# Side-chain changes in a minibinder against YrxA

The target is YrxA from Dellaglioa algida, and the sequence used here may be one domain of it.

Target sequence: MNGKDRQESIKEQLYNNANAISANQFAQQFKVSRQTIVGDIALLRAQGEQILASFNGYTYDQAPNKIIKMIVCKHRVDRVQEELELLIRNGAEVQNVTINHEIYGELSGTLLIKTENDINEFMTKLNGHKGRLLSELTAGIHTHLIKVASEESFTKIQQELFDAGLGYQTD

Starting minibinder, 72 residues: DRERFRRYRALFEEIADYWGDDEDDEEFQAMLRRMRRFLDDFEDNFDDDDDDDEERFFAEFERQLNDLVVIV

Folding the sequences together gives this model.
């Protein structure tokens, strides 16, 4: 298999797979060095392919034209999974979490949660910390930047968060 | 600088106050003691003029913070 055929296969696998695939996994599959895969990814990105690198591998951003919206949520730690599943089933990609701590200031963390597997990995991390989630210090109030397909999807998400009692309300 | 240190210490004390009542979680209590000792040691040896010491401090603080709670 030549390098162009390998690169096309990498692109197709990332495009068709919602979960990250690591350089080591590709290296094993194609029987090449990890460095060869890193080079392949660089060439694909230079050609305009929307490949993102994260801590667990590469993904394809299938909707670079998705719009970014901010949601404000309020709930206890026991409803974290419910919130994330609501967002994912409505097609949202959860980019981050942010809290405003009274003394330390704004604290943000990158999530990149797009699939049920991503939710499971996050919940495993949270359970390993016995549910100690920093938003508990802000009475459960936190924000997410999310990617959604349309204004209609965003409006539906806000309504579902409201109906579930997960959205933040000032009244 | 010294104000940034005070903010970090205040965050730690709030975490310890909020979750520290679980005396049965000995691993967490050990993490709290380790981080409190780390903060005390840095405060005793603080040098406003050493930017490299500050950078190493805050990197270690964030590492230990991630052991205590999920922030990401």
């Amino acid at each position: 298999m030549n390098g162009k055929d390998r690169q096309e296969s990498i692109k197709e696998q990332l495009y068709n797979n919602a979960n990250a695939i690591s350089a080591n996994q590709f290296a094993q599959q194609f029987k090449v060095s990890r460095q060869t895969i890193v080079g392949d990814i660089a060439l694909l990105r230079a050609q305009g392919e929307q490949i993102l690198a994260s801590f667990n591998g590469y993904t394809y951003d299938q909707a670079p034209n998705k719009i970014i919206k901010m949601i404000v949520c309020k709930h206890r730690v026991d409803r974290v999974q419910e919130e994330l599943e609501l967002l994912i089933r409505n097609g949202a990609e959860v980019q981050n979490v942010t809290i405003n701590h009274e003394i330390y200031g704004e604290l943000s963390g990158t999530l990149l949660i797009k699939t049920e597997n991503d939710i499971n990995e996050f919940m495993t991390k949270l359970n390993g910390h016995k549910g100690r989630l920093l938003s508990e210090l802000t009475a459960g109030i936190h924000t997410h930047l999310i990617k959604v397909a349309s204004e209609e999807s965003f409006t539906k998400i806000q309504q579902e968060l409201f109906d579930a009692g997960l959205g933040y309300q000032t009244d | 600088d010294r104000e940034r240190f005070r903010r970090y210490r205040a965050l730690f004390e709030e975490i310890a106050d909020y979750w520290g009542d679980d005396e049965d979680d000995e691993e967490f209590q050990a993490m709290l003691r380790r981080m409190r000792r780390f903060l005390d040691d840095f405060e005793d040896n603080f040098d406003d003029d050493d930017d490299d010491d500050e950078e190493r401090f805050f990197a270690e603080f964030e590492r230990q913070l991630n052991d205590l709670v999920v922030i990401v």

The site combines target loops with neighbouring helices and strands. The binder's first helix lies against target His101, Ile103, Tyr104, Glu136 and Leu137. Several binder residues gather around target Arg132, and the binder's C-terminal tail runs beside the target stretch from Phe122 to Leu134.

All structures and binding outcomes here are computed predictions, not measurements. Each round makes a change to the baseline, the best design so far.

## Round 1: L68D

Binder Leu68, at the end of helix 3, hydrogen-bonds through its backbone to target Arg132. L68D is predicted to destabilize the complex and is dropped.

Asp68 only grazes target His129 and Arg132. Binder Asp67 gains a backbone hydrogen bond to His129, but the tail loses packing against target Leu133 and Gly109. A carboxylate here probably disturbs how the tail is seated.

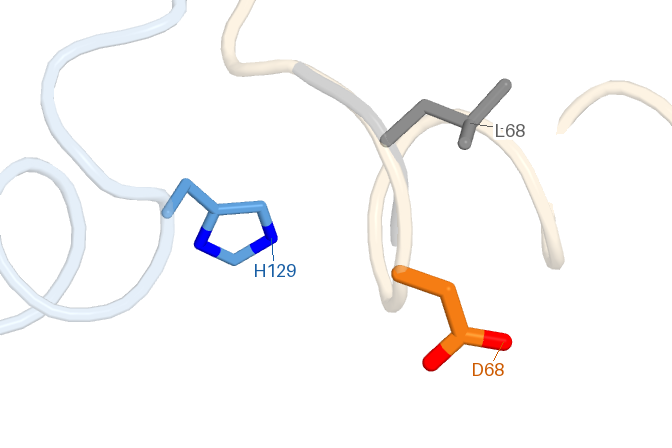
L68D near target His129, with the old binder laid onto the new pose, the old side chain gray, the new one orange and the target residue blue. Here and below, any dashes link polar atoms that lie close in one sampled model; the text counts only contacts that most of the models share.

## Round 2: L11V

Binder Leu11, in helix 1, rests against target His101 and Tyr104. In the model, L11V hurts binding, so leucine stays.

Val11 keeps the Tyr104 contact but loses His101. Valine is shorter and less favorable in a helix, and either property could account for the cost.

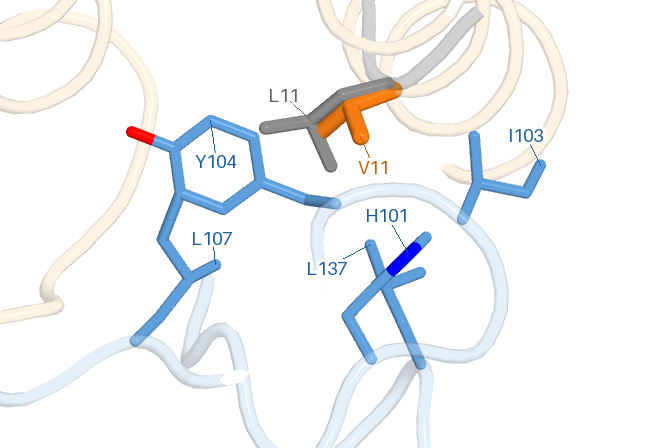
L11V among target His101, Ile103, Tyr104, Leu107 and Leu137.

## Round 3: Y18H

Binder Tyr18, in helix 1, hydrogen-bonds to target Glu136 and lies against both it and Leu137. In the Y18H variant, predicted recognition of the target is intact. The baseline stands.

His18 retains only the Leu137 contact, which suggests that the interaction with Glu136 adds little by itself.

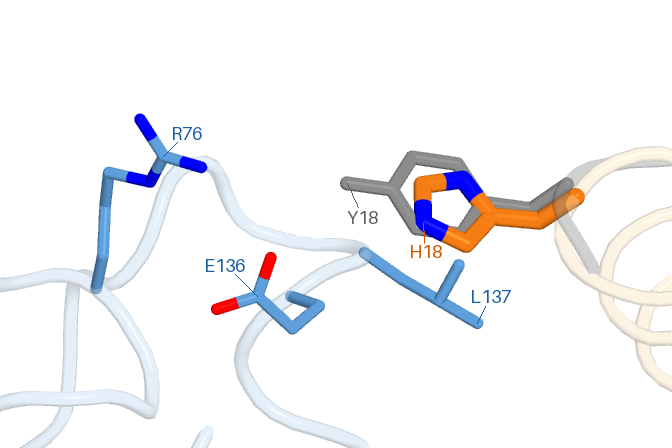
Y18H with target Arg76, Glu136 and Leu137.

## Round 4: R7L

Binder Arg7, early in helix 1, leans on target Ile103. The modelled complex bearing R7L is likely no different from the baseline, and the change is not kept.

Leu7 just brushes target Ile103 and Tyr104, while binder Val72 picks up a contact with target Phe55. The positive charge at position 7 appears dispensable.

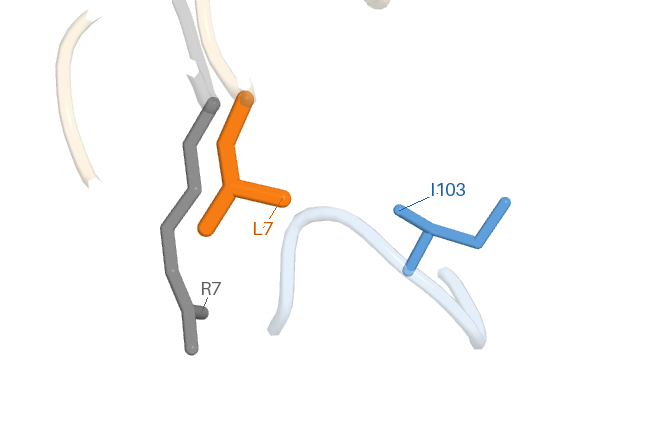
R7L beside target Ile103.

## Round 5: V72I

Val72, the binder's last residue, touches target Val97, Gly109, Thr110 and Leu111. V72I leaves the computed stability of the complex about the same, so the baseline holds.

Ile72 contacts Gly109 and Leu111 but gives up the others. An extra methylene on a similarly branched side chain seems to offer no better fit.

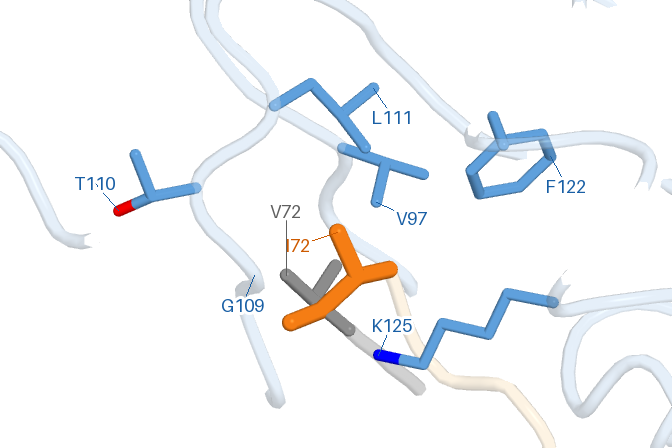
V72I with target Val97, Gly109, Thr110 and Leu111.

## Round 6: F28K

Binder Phe28, in helix 2, lies against target Arg132. F28K is predicted to hurt binding severely and is discarded.

The variant cannot be placed reliably on the target, so its contacts are unknown. An aromatic ring is a good partner for arginine, whereas lysine may repel it. Losing the ring could also weaken the binder's own fold.

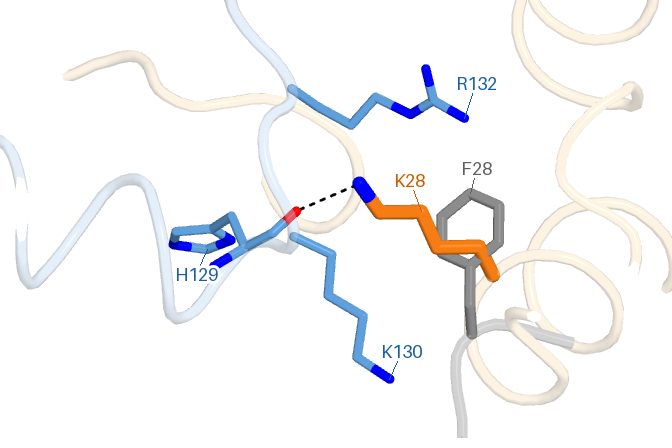
F28K with target His129, Lys130 and Arg132.

## Round 7: E14Y

Binder Glu14, in helix 1, hydrogen-bonds to target His101 and contacts both it and Leu137. Predicted recognition is poorer in the E14Y variant, so glutamate remains.

Tyr14 keeps only Leu137. Binder Tyr8 loses target Tyr104 and binder Tyr18 loses target Glu136, although binder Asp67 gains a backbone hydrogen bond to target His129. The bulky ring may unsettle helix 1 along its contact face.

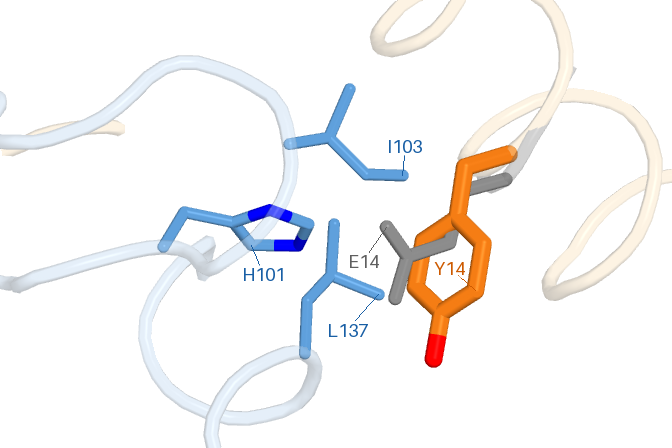
E14Y near target His101, Ile103 and Leu137.

## Round 8: E14K

This change reverses the charge of binder Glu14, the partner of target His101 and Leu137. The complex bearing E14K is expected to be about as tight as the baseline, which stays in place.

Lys14 also keeps only Leu137, and binder Tyr8 again loses target Tyr104. Those losses alone therefore seem not to explain the E14Y result. A flexible chain may fit where a rigid ring does not.

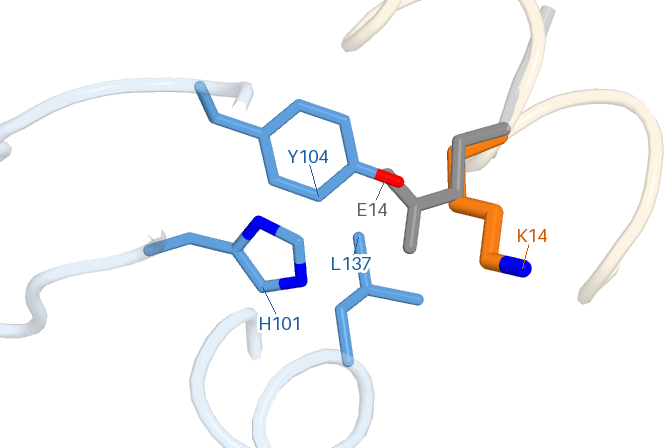
E14K near target His101, Tyr104 and Leu137.

## Round 9: V69T

Binder Val69, at the start of the tail, touches target Arg132. V69T leaves the predicted stability essentially unchanged and is not carried forward.

Thr69 keeps Arg132 and adds target Leu134, while binder Glu14 loses its packing against target His101. Threonine has nearly the shape of valine, which is probably enough here.

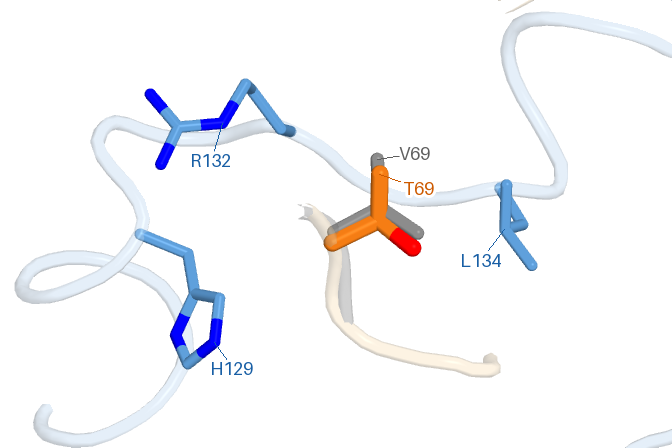
V69T with target His129, Arg132 and Leu134.

## Round 10: V72Y

Binder Val72 ends the tail against target Val97, Gly109, Thr110 and Leu111. V72Y greatly helps predicted binding and becomes the new baseline.

Tyr72 keeps Leu111 and reaches a pocket lined by target Val80, Leu84, Phe122, Leu133, His142 and His144. Its side chain hydrogen-bonds to target Glu83 and His144, and its backbone to target Ser135. Binder Val69 gains target Leu134, while binder Glu14 loses packing against target His101.

Tyrosine plausibly suits this pocket because its ring fills a hydrophobic space while its hydroxyl meets polar partners. Valine and isoleucine have neither the reach nor the hydroxyl.

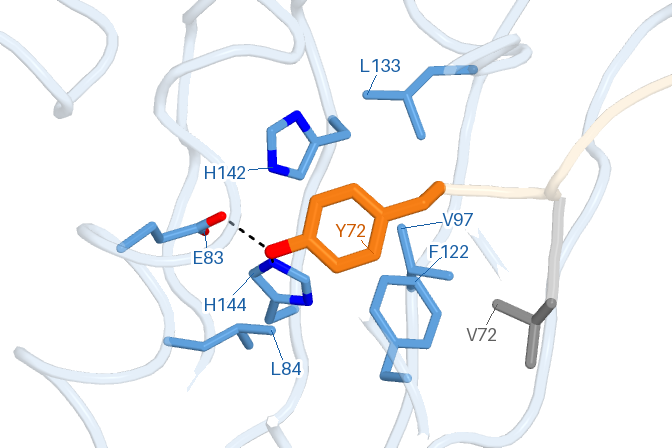
V72Y, with the old binder laid onto the new pose, among target Glu83, Leu84, Phe122, Leu133, His142 and His144.

## Round 11: E26P

Binder Glu26, at the start of helix 2, has no lasting contact with the target. In the E26P variant, modelled recognition matches that of the V72Y baseline, which is retained.

Pro26 makes no consistent contact either. Proline is often tolerated in the first turn of a helix, which may explain the lack of a penalty.

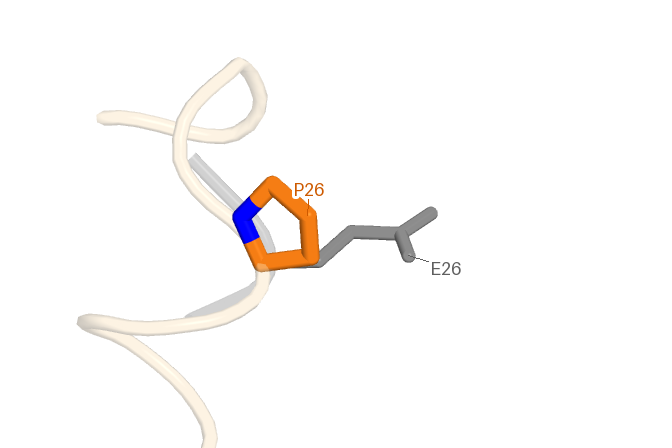
E26P, with no target residue close enough to be drawn.

## Round 12: E14D

In this baseline, binder Glu14 hydrogen-bonds to target His101 and touches Leu137. The predicted complex bearing E14D is likely no tighter or looser, and the change is set aside.

The shorter Asp14 only skims target His101, Tyr104 and Leu137, and binder Arg7 loses target Ile103. As with lysine, the hydrogen bond to His101 appears optional.

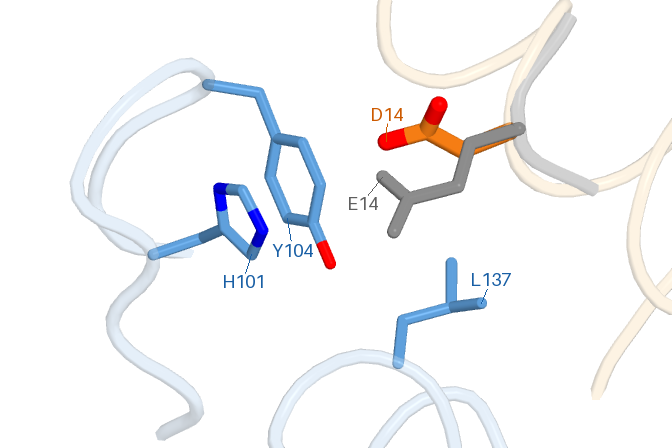
E14D near target His101, Tyr104 and Leu137.

## Round 13: W19F

Binder Trp19, in helix 1, covers target Arg132, Leu133, Glu136 and Leu137. W19F is computed to leave the complex about as stable, so tryptophan stays.

Phe19 holds Arg132 and Glu136. Binder Ile15 gains target Leu134, while binder Arg7 loses target Tyr104. The smaller ring seems sufficient, perhaps with Ile15 making up some of the packing.

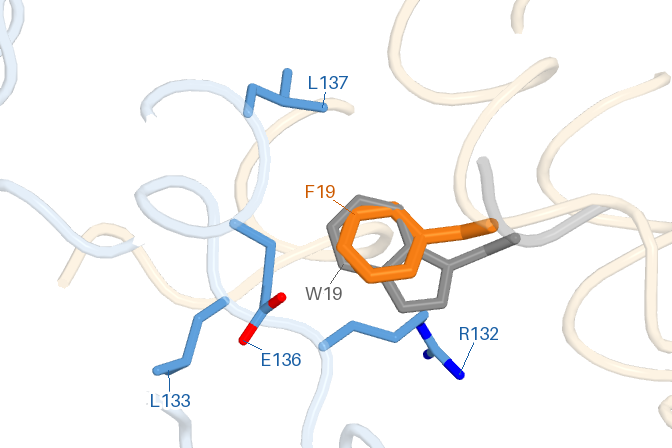
W19F against target Arg132, Leu133, Glu136 and Leu137.

## Round 14: V70I

Binder Val70, in the tail, nestles among target Phe122, Lys125, Leu126, His129 and Leu133. Its backbone hydrogen-bonds to that of target Arg132 and Leu134. V70I neither helps nor hurts predicted binding and is not adopted.

Ile70 preserves all of these interactions. The site apparently has room for the extra carbon without rewarding it.

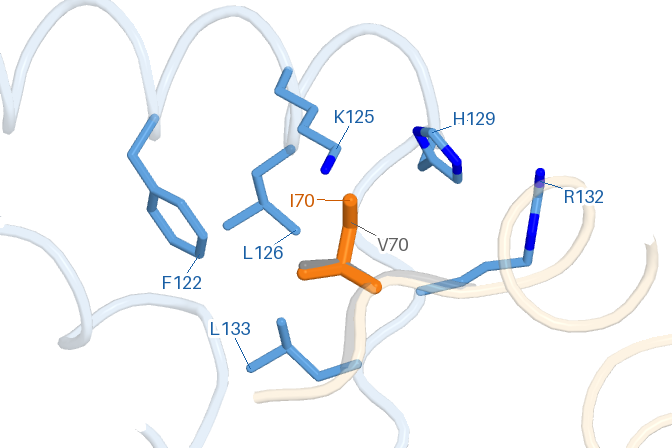
V70I among target Phe122, Lys125, Leu126, His129, Arg132 and Leu133.

## Round 15: A10I

Binder Ala10, in helix 1, makes only glancing contact with target Ile103 in this baseline. Recognition by the A10I variant is predicted to be about the same, and alanine stays.

Ile10 does settle against Ile103, but this contact probably lies too near the rim of the interface to matter much.

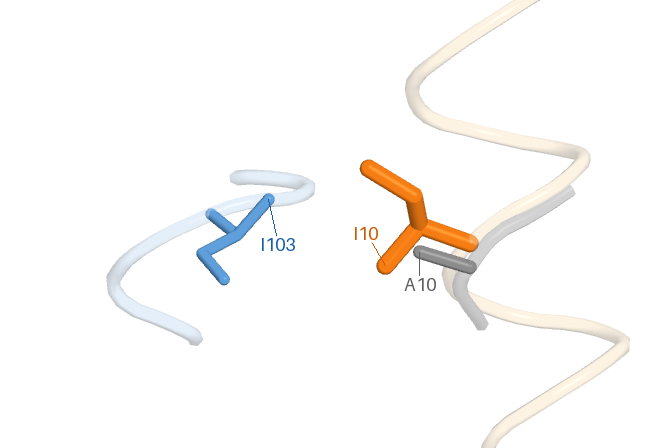
A10I beside target Ile103.

## Round 16: L11E

Binder Leu11 now rests against target Tyr104. The modelled complex bearing L11E is likely looser than the baseline, so the change is dropped.

Glu11 scarcely reaches target His101, Tyr104, Leu134 and Leu137, and binder Ile71 loses Leu134. Together with L11V, this suggests that the patch needs a side chain that is both nonpolar and long enough.

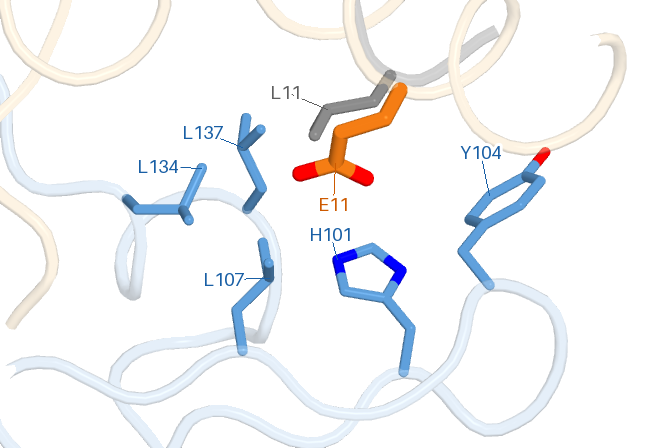
L11E among target His101, Tyr104, Leu107, Leu134 and Leu137.

## Round 17: Y8A

Binder Tyr8, in helix 1, has only marginal contact with target Tyr104 in this baseline. Y8A is predicted to stabilize the complex and joins V72Y in the baseline.

Ala8 sits against Tyr104, as does binder Phe61 from helix 3. Binder Leu11 regains target His101, and binder Asp67 adds a backbone hydrogen bond to target His129. Removing a poorly engaged ring probably lets the target loop settle closer to the binder's helices.

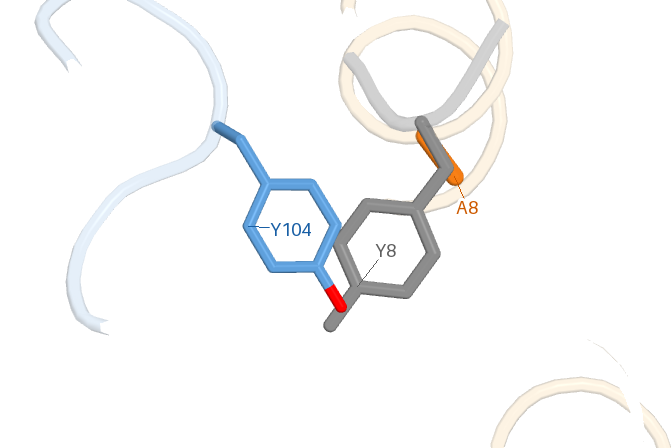
Y8A beside target Tyr104.

## Final design: Y8A+V72Y

The best design carries Y8A+V72Y. It is predicted to bind far better than the starting design, and its interface is modelled with confidence.

Final sequence: DRERFRRARALFEEIADYWGDDEDDEEFQAMLRRMRRFLDDFEDNFDDDDDDDEERFFAEFERQLNDLVVIY

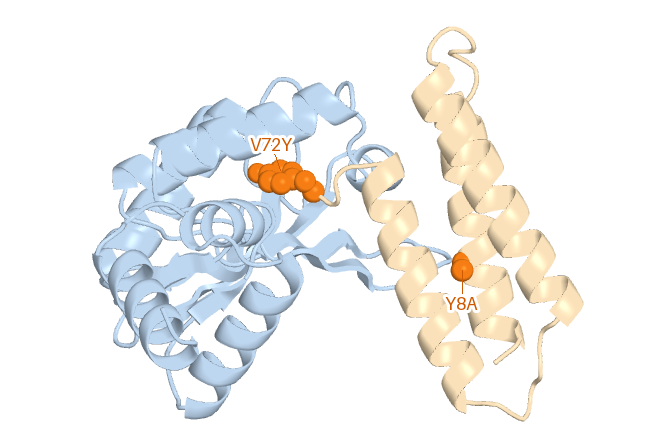
The whole final complex, with the target pale blue, the binder pale orange and the side chains changed by Y8A+V72Y as orange spheres.

## What YrxA wants from a binder

The predictions favor a firmly anchored tail. Tyrosine at binder position 72 gives the largest gain, combining hydrophobic packing with hydrogen bonds to target Glu83 and His144. Valine or isoleucine serves at position 70, where the backbone pairs with target Arg132 and Leu134, and valine or threonine serves at 69. Just before the tail, leucine is preferred to aspartate at 68.

Around target Arg132, the favored design places binder Phe28 and an aromatic residue at 19, either tryptophan or phenylalanine. Binder Asp25 forms salt bridges with target Lys130 and Arg132, though no round tests their value. Against the target loop bearing His101 and Tyr104, the predictions favor leucine at binder position 11 and a small side chain, alanine, at 8.

Binder positions 7, 10, 18 and 26 tolerate the changes tried, and 14 accepts either charge, so gaining or losing a single contact is a poor guide to predicted binding. The changes to avoid are a shorter or acidic side chain at 11, a bulky ring at 14, aspartate at 68 and, above all, lysine in place of Phe28.